# Fitting a nanobody to the strands of CsgC

A surface built from β-strands poses a mixed chemical problem: its exposed backbone needs well-aligned hydrogen-bond partners, while its nonpolar side chains need cover. This site on the curli assembly protein CsgC from Hymenobacter asks both of a nanobody. All structures and outcomes here are computed, so they are plausible predictions that no measurement has verified.

Target: MKRVPLVLAALLAQPGGAFVQVPVPPCQARLELTQHDQLLTVAGHCRSTAPAPAHYRYQLLVTRQSRAGRSQNSQGGEFMLLPNQDLVLSQVRVSALAHDEYQAKLLIFDLQGQIVARDSAGQGTAMH

Starting nanobody: QVQLVESGGGLVQAGGSLRLSCAASGRTDGIYAVGWFRQAPGKERDIVAAIAIYEPITYYADSVKGRFTISRDNAKNTVYLQMNSLKPEDTAVYYCNANSVGGDSDDNYLSWGQGTQVTVSS

Co-folded model of the target and the binder:
């Protein structure tokens, strides 16, 4: 199982010696995957890196590919996050049979609809 | 579902005090944070103070630091805002907002109260 990290911010030198600042995300999204027997639990986390409380929207998507076909589970909603708070947003539980492939995606949106944080994780040969 | 009811607003002279209450009912065991917000006529709704239910985290807007105190009584499912040294610029409708973070199959959602008017006369 692999996590796909948030895109690394880059500093670019400008003529005249100044650096271009890129936005620092106000929060960090994190997927937590736990397998017990034939059950995979996918939990979405969001941790504040902002100095003040903020409202967000999130979407947690889990796609399972099995021999019988493809299924998709989703959860989402709005939440408030305080400085230094780390919340479990929701959990999705799916069957985890041998040779099943999973893709999990957690997206955090501001109230204007812009993605401000994300995390991805996959399980299986096709998910790299 | 969570229902929130604010109380404790009223008219007070500058320099006075009020204590607001935000009482939660319904499925309150999923509430992880409560915030107090205020909205004056013609202005945006602004954060005043917030408190986490299960963590030692509080927040105060700069305009109220040292004057307002947020606290919680988990046994009563109630969050309080003690407002001291009130100023005319504190005049607003005060709203509480609860963040309920879903566990199993429940989605996360926000709940708002109806608001309580605070008027501070000079």
């Amino acid at each position: 199982m692999k996590r796909v990290p948030l895109v690394l911010a880059a500093l670019l030198a400008q003529p005249g010696g100044a650096f271009v600042q890129v936005p620092v995300p106000p929060c960090q999204a994190r997927l937590e995957l736990t397998q017990h027997d034939q059950l995979l639990t996918v939990a979405g986390h969001c941790r504040s890196t902002a100095p003040a409380p903020a409202h967000y929207r999130y979407q947690l998507l889990v796609t399972r590919q099995s021999r019988a076909g493809r299924s998709q589970n989703s959860q989402g909603g709005e939440f408030m996050l305080l400085p230094n708070q780390d919340l479990v947003l929701s959990q999705v539980r799916v069957s985890a049979l041998a040779h099943d492939e999973y893709q999990a995606k957690l997206l955090i949106f501001d109230l204007q609809g812009q993605i401000v944080a994300r995390d991805s994780a996959g399980q299986g040969t096709a998910m790299h | 579902q969570v229902q929130l009811v604010e109380s404790g607003g009223g008219l007070v002279q500058a320099g006075g005090s009020l204590r607001l209450s935000c009482a939660a009912s319904g499925r309150t065991d999923g509430i992880y944070a409560v915030g107090w917000f205020r909205q004056a006529p013609g202005k945006e709704r602004d954060i005043v103070a917030a408190i986490a239910i299960y963590e030692p985290i509080t927040y105060y807007a700069d305009s109220v630091k040292g004057r307002f105190t947020i606290s919680r009584d988990n046994a009563k499912n109630t969050v309080y805002l003690q407002m001291n040294s009130l100023k005319p610029e504190d005049t607003a409708v005060y709203y509480c907002n609860a963040n309920s973070v879903g566990g199993d199959s429940d989605d996360n959602y926000l709940s708002w109260g109806q608001g309580t008017q605070v008027t501070v006369s000079s």

Numbering runs sequentially along each chain, without an antibody scheme, and residues belong to the binder unless marked as the target's. Initially, CDR3 lies along the target's strands, CDR2 covers target Leu82 and Gln85, and the framework meets target Pro53, His55 and Met80. Each round mutates the incumbent, the best design so far.

## CDR3 and the target's strands

Round 1 makes Tyr59→His + Ser105→Thr + Asn108→His, and in silico affinity improves over the starting design. His108 trades side-chain hydrogen bonds with target Tyr58 and Leu89 for bonding to the target's Val88 backbone, and newly rests against target Phe79 and Leu87. Thr105 bonds to target Gln75 and Gln91, while His59 keeps tyrosine's contacts. No mutation can be credited alone, and all carry forward.

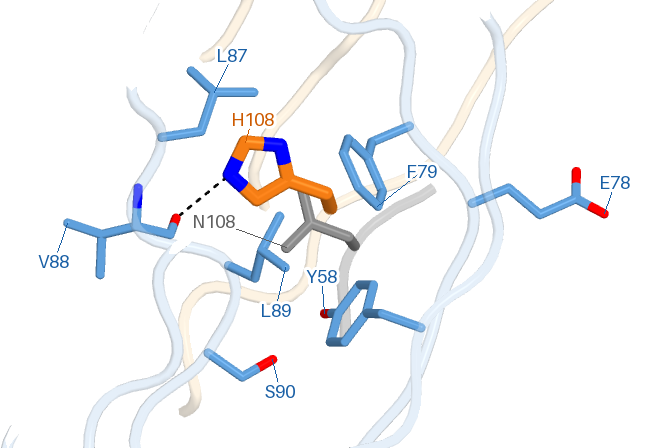
Asn108→His near target Tyr58, Phe79, Leu87, Val88 and Leu89, with the old side chain gray, the new one orange and target residues blue. Only one of the repeated predictions is pictured each time, with dashes for its possible hydrogen bonds; a bond that most other predictions lack is treated as absent in the text.

In round 2, Asn99→Val confers greatly diminished predicted binding, judged against the incumbent. Valine touches target Phe79 and Met80 but cannot replace the amide's hydrogen bond to the Met80 backbone. Nonpolar contact seems a poor substitute here.

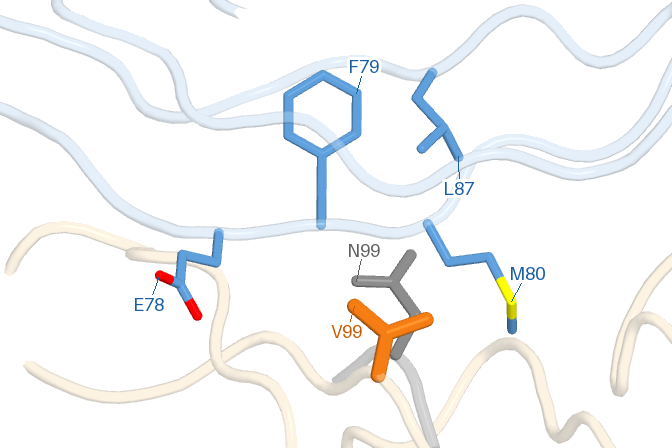
Asn99→Val beside target Phe79 and Met80.

With Asp107→His in round 3, modelled affinity falls. Aspartate hydrogen-bonds to target Ser90, whereas histidine only grazes it, and the neighboring His108 backbone loses its bond to target Tyr58. A compact carboxylate probably suits the serine hydroxyl better.

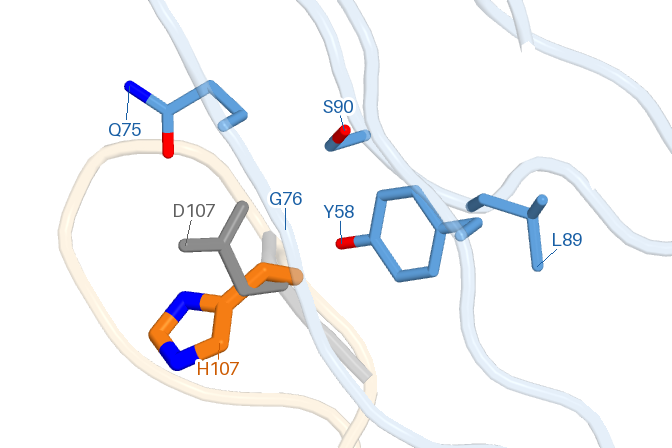
Asp107→His near target Tyr58, Gly76 and Ser90.

Round 4 tries Asn97→Ala + Asp107→Gly, which is predicted to bind far worse than the incumbent. The mutations remove side chains that bond to target His55 and Ser90, and glycine may loosen the loop. The variant cannot be placed reliably, so its contacts are unknown.

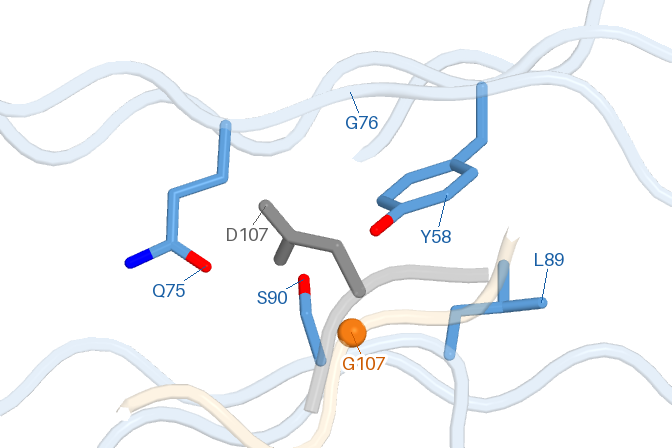
Asp107→Gly near target Gln75 and Ser90.

## CDR1, CDR2 and the neighboring CDR3 contacts

Under Ala33→Pro in round 5, the interface is expected to become stronger. Alanine only skims target Met80 and Leu82, and proline has no lasting contact, but the binder shifts. Ala50 reaches target Met80, Val101 meets target Tyr58, and Ser100 pairs backbones with target Glu78, while Thr105 leaves target Gln75. Proline may act indirectly by shaping CDR1, and it joins the incumbent.

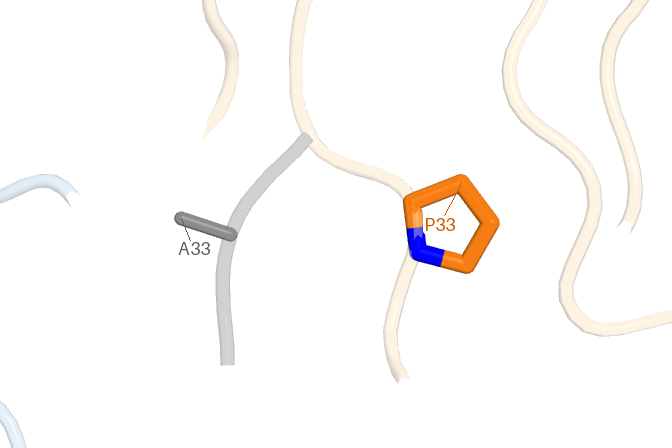
Ala33→Pro, with the old binder laid onto the new pose and no target residue close enough to draw.

Round 6 makes Ala50→Trp + Ile57→Ser + Gly102→Asp, and in silico affinity declines steeply. No dependable arrangement emerges. Tryptophan may crowd target Met80 and Leu82, serine may uncover target Leu82 and Gln85, and aspartate may disturb glycine's backbone pairing with target Gly76. These possibilities cannot be separated.

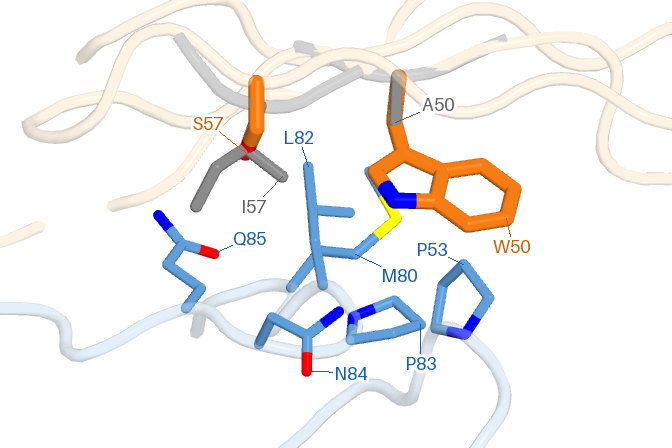
Ala50→Trp + Ile57→Ser laid onto the earlier pose, near target Met80, Leu82 and Gln85.

In round 7, Asn99→Ala + Gly103→Tyr confers much weaker predicted binding than the incumbent's. Tyr103 preserves glycine's backbone bond to target Gly76. Ala99 still touches target Phe79 but, like valine, loses the bond to the target's Met80 backbone, making that loss the likelier cause.

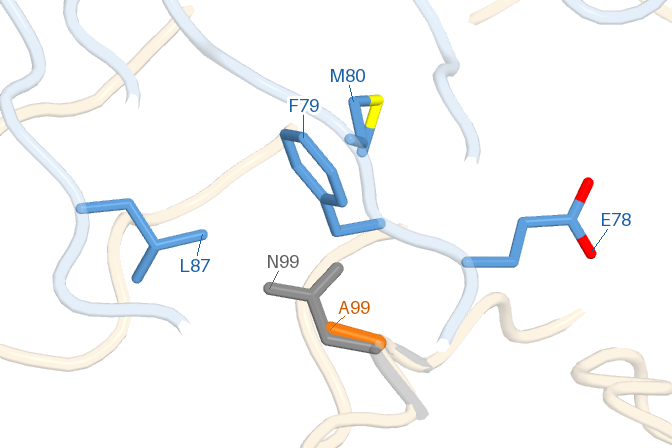
Asn99→Ala beside target Phe79 and Met80.

With Glu55→Gln + His59→Phe + Thr105→Ser in round 8, computed affinity stays about where it was. Gln55 gains a bond to the target's Asp86 backbone, Phe59 keeps a ring against target Pro53, and Ser105 loosens threonine's contact with target Gln59. The changes may be minor or may cancel, and the incumbent stands.

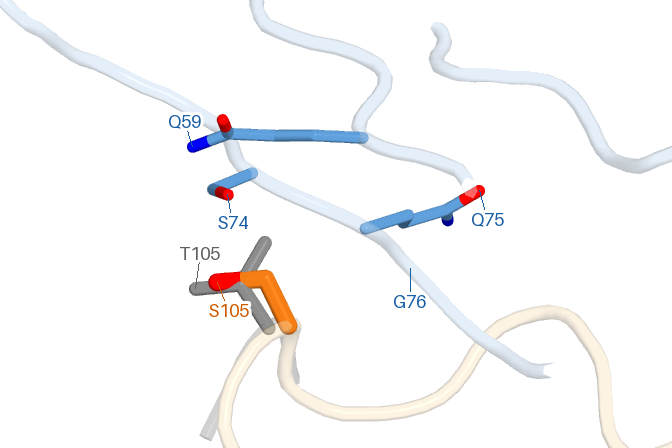
Thr105→Ser near target Gln59, Ser74 and Gln75.

Round 9 tries Ala52→Val + Ile57→Ser, which is predicted to bind far worse than the incumbent. Valine gains contact with target Leu82 and Gln85, while serine gives up nearly all of isoleucine's hold on them. Ser57 also appears in round 6, suggesting that this patch needs its nonpolar cover, though neither round isolates it.

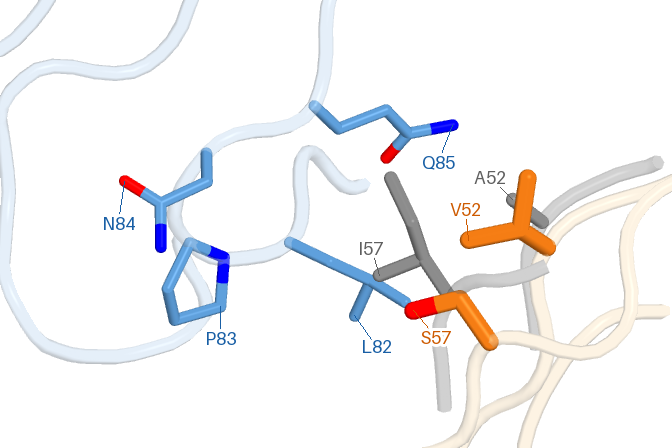
Ala52→Val + Ile57→Ser beside target Leu82 and Gln85.

Under Tyr32→Arg + Pro33→Ser in round 10, the modelled interface becomes stronger. Neither old residue holds the target steadily, nor does Arg32, and Ser33 merely brushes target Met80 and Leu82. The binder shifts again, undoing the contact changes of round 5 and returning Thr105 to target Gln75. Since opposite shifts both accompany gains, the contacts do not explain this result. Both mutations carry forward.

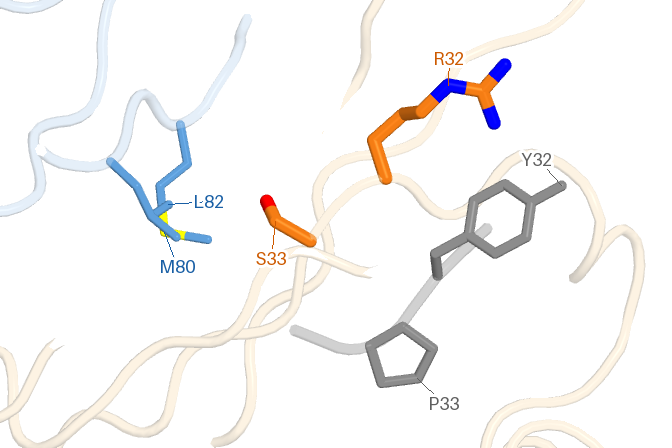
Tyr32→Arg + Pro33→Ser near target Met80 and Leu82, with the old binder laid onto the new pose.

## CDR3 positions 105 to 108

Round 11 makes His108→Met, and in silico affinity declines relative to the incumbent. Methionine still covers target Phe79, Leu87 and Leu89, but bonds to the target's Val88 and Glu78 backbone disappear, as do Thr105's hydrogen bonds. Histidine's polar ring apparently supplies more than packing.

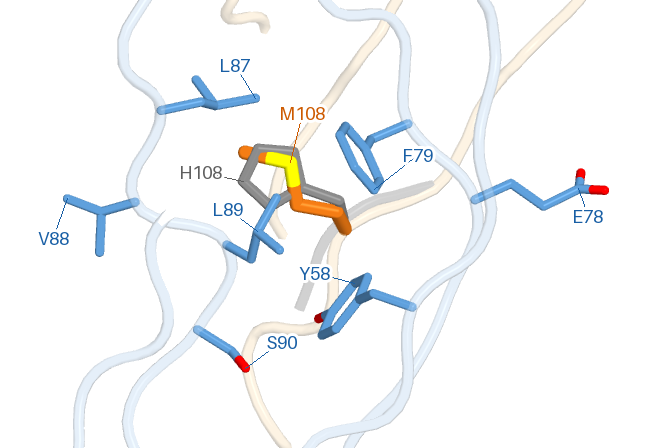
His108→Met among target Glu78, Phe79, Leu87, Val88 and Leu89.

In round 12, Ala50→Ser + Asp107→Glu confers sharply diminished predicted binding. Ser50 retains contact with target Leu82. The longer Glu107 bonds to the target's Gly76 backbone instead of its Ser90, and Asp106 loses backbone pairing with that serine. Reach may matter more than charge at 107, although a hydroxyl beside leucine could also be costly.

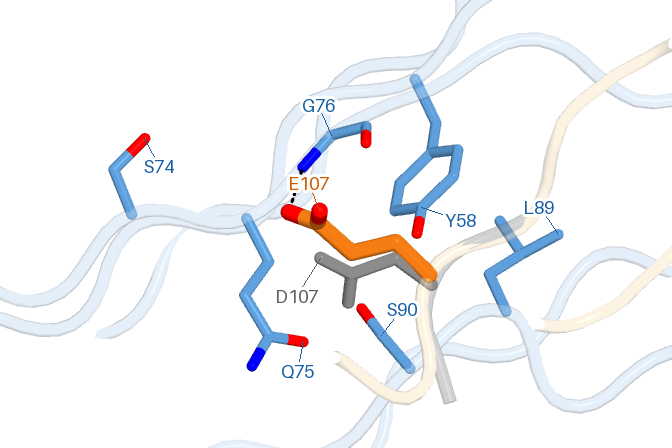
Asp107→Glu near target Gln75, Gly76 and Ser90.

With Val34→Phe + His108→Phe in round 13, computed affinity falls steeply. Position 34 stays at the fringe of target Met80. Phe108 keeps much of histidine's packing but loses bonds to target Tyr58 and Val88, and Thr105's bonds go too. An aromatic ring alone seems insufficient, though Phe34 might also strain the nanobody's fold.

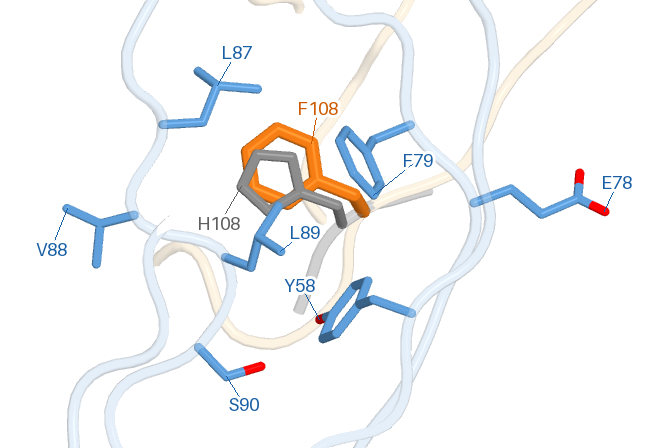
His108→Phe among target Tyr58, Phe79, Val88 and Leu89.

Round 14 tries Glu55→Asp + Thr105→Ile, which is predicted to bind worse than the incumbent. Position 55 remains marginal. Isoleucine lacks the hydroxyl that bonds to target Gln75, and backbone pairing with target Gln91 and Ser90 lapses at positions 105 and 106. This points tentatively to Ile105.

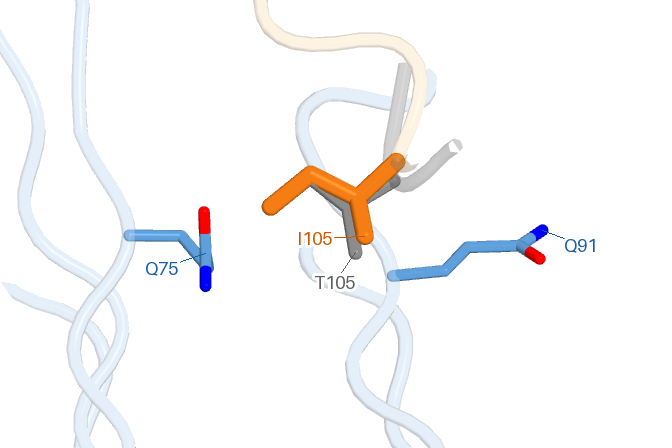
Thr105→Ile beside target Gln75 and Gln91.

Under Thr105→Ser in round 15, the modelled interface becomes neither appreciably stronger nor weaker. Serine loses the bond to target Gln75 but keeps backbone pairing with target Gln91 and adds a side-chain bond to that backbone. Either small hydroxyl residue appears to serve, and the incumbent keeps threonine.

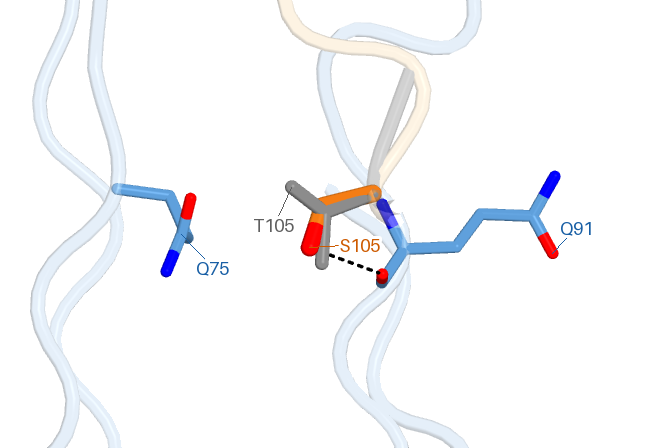
Thr105→Ser beside target Gln75 and Gln91.

Round 16 makes Ile57→Tyr + His108→Tyr, and in silico affinity declines sharply. Tyr57 stays on target Leu82 but exchanges target Gln85 for Pro83. Tyr108 retains the main nonpolar contacts and none of histidine's hydrogen bonds, while Thr105 and Asp106 lose their backbone pairing. This echoes the other replacements of His108, though Tyr57 may contribute.

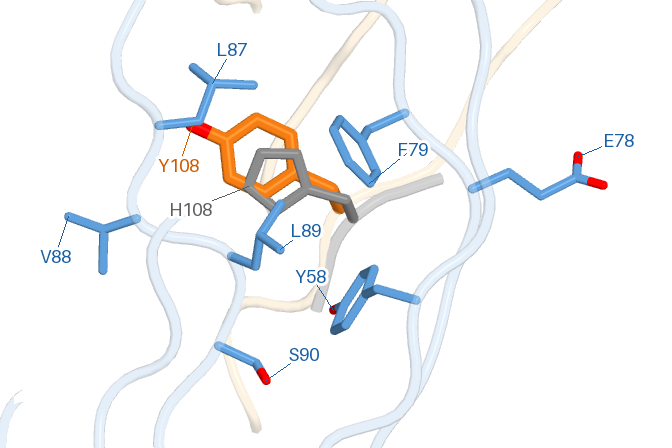
His108→Tyr among target Tyr58, Phe79, Leu87, Val88 and Leu89.

## The whole interface

The best design comes from round 10 and is predicted to bind far better than the start. It carries Tyr32→Arg + Ala33→Ser + Tyr59→His + Ser105→Thr + Asn108→His.

Final nanobody: QVQLVESGGGLVQAGGSLRLSCAASGRTDGIRSVGWFRQAPGKERDIVAAIAIYEPITHYADSVKGRFTISRDNAKNTVYLQMNSLKPEDTAVYYCNANSVGGDTDDHYLSWGQGTQVTVSS

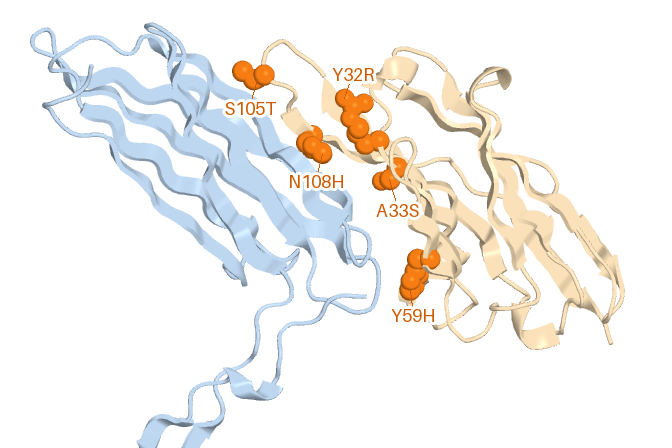
The final complex, with the target pale blue, the binder pale orange and side chains that differ from the start as orange spheres.

The predictions favor a CDR3 that pairs its backbone with target Glu78, Ser90 and Gln91, supported by polar side chains of suitable reach. That means threonine or serine at 105, aspartate at 107 for target Ser90, and asparagine at 99 for the target's Met80 backbone. At 108 they favor histidine, which covers target Phe79, Leu87 and Leu89 while bonding to the target's Val88 backbone.

Around this core, the favored designs keep small Ala50 and nonpolar Ile57 on target Leu82, a ring at 59 on target Pro53, and Asn97 on target His55, though these preferences rest on combined mutations. Phe37, Ile47, Tyr109, Leu110 and Trp112 also make contact but are untested. CDR1 appears to matter indirectly, with no clear side-chain rule.

The predictions argue against trading hydrogen bonds for nonpolar bulk at 99, 105 or 108, enlarging 107, and probably shrinking 57 to serine. On these strands they favor packing that leaves the hydrogen bonds intact.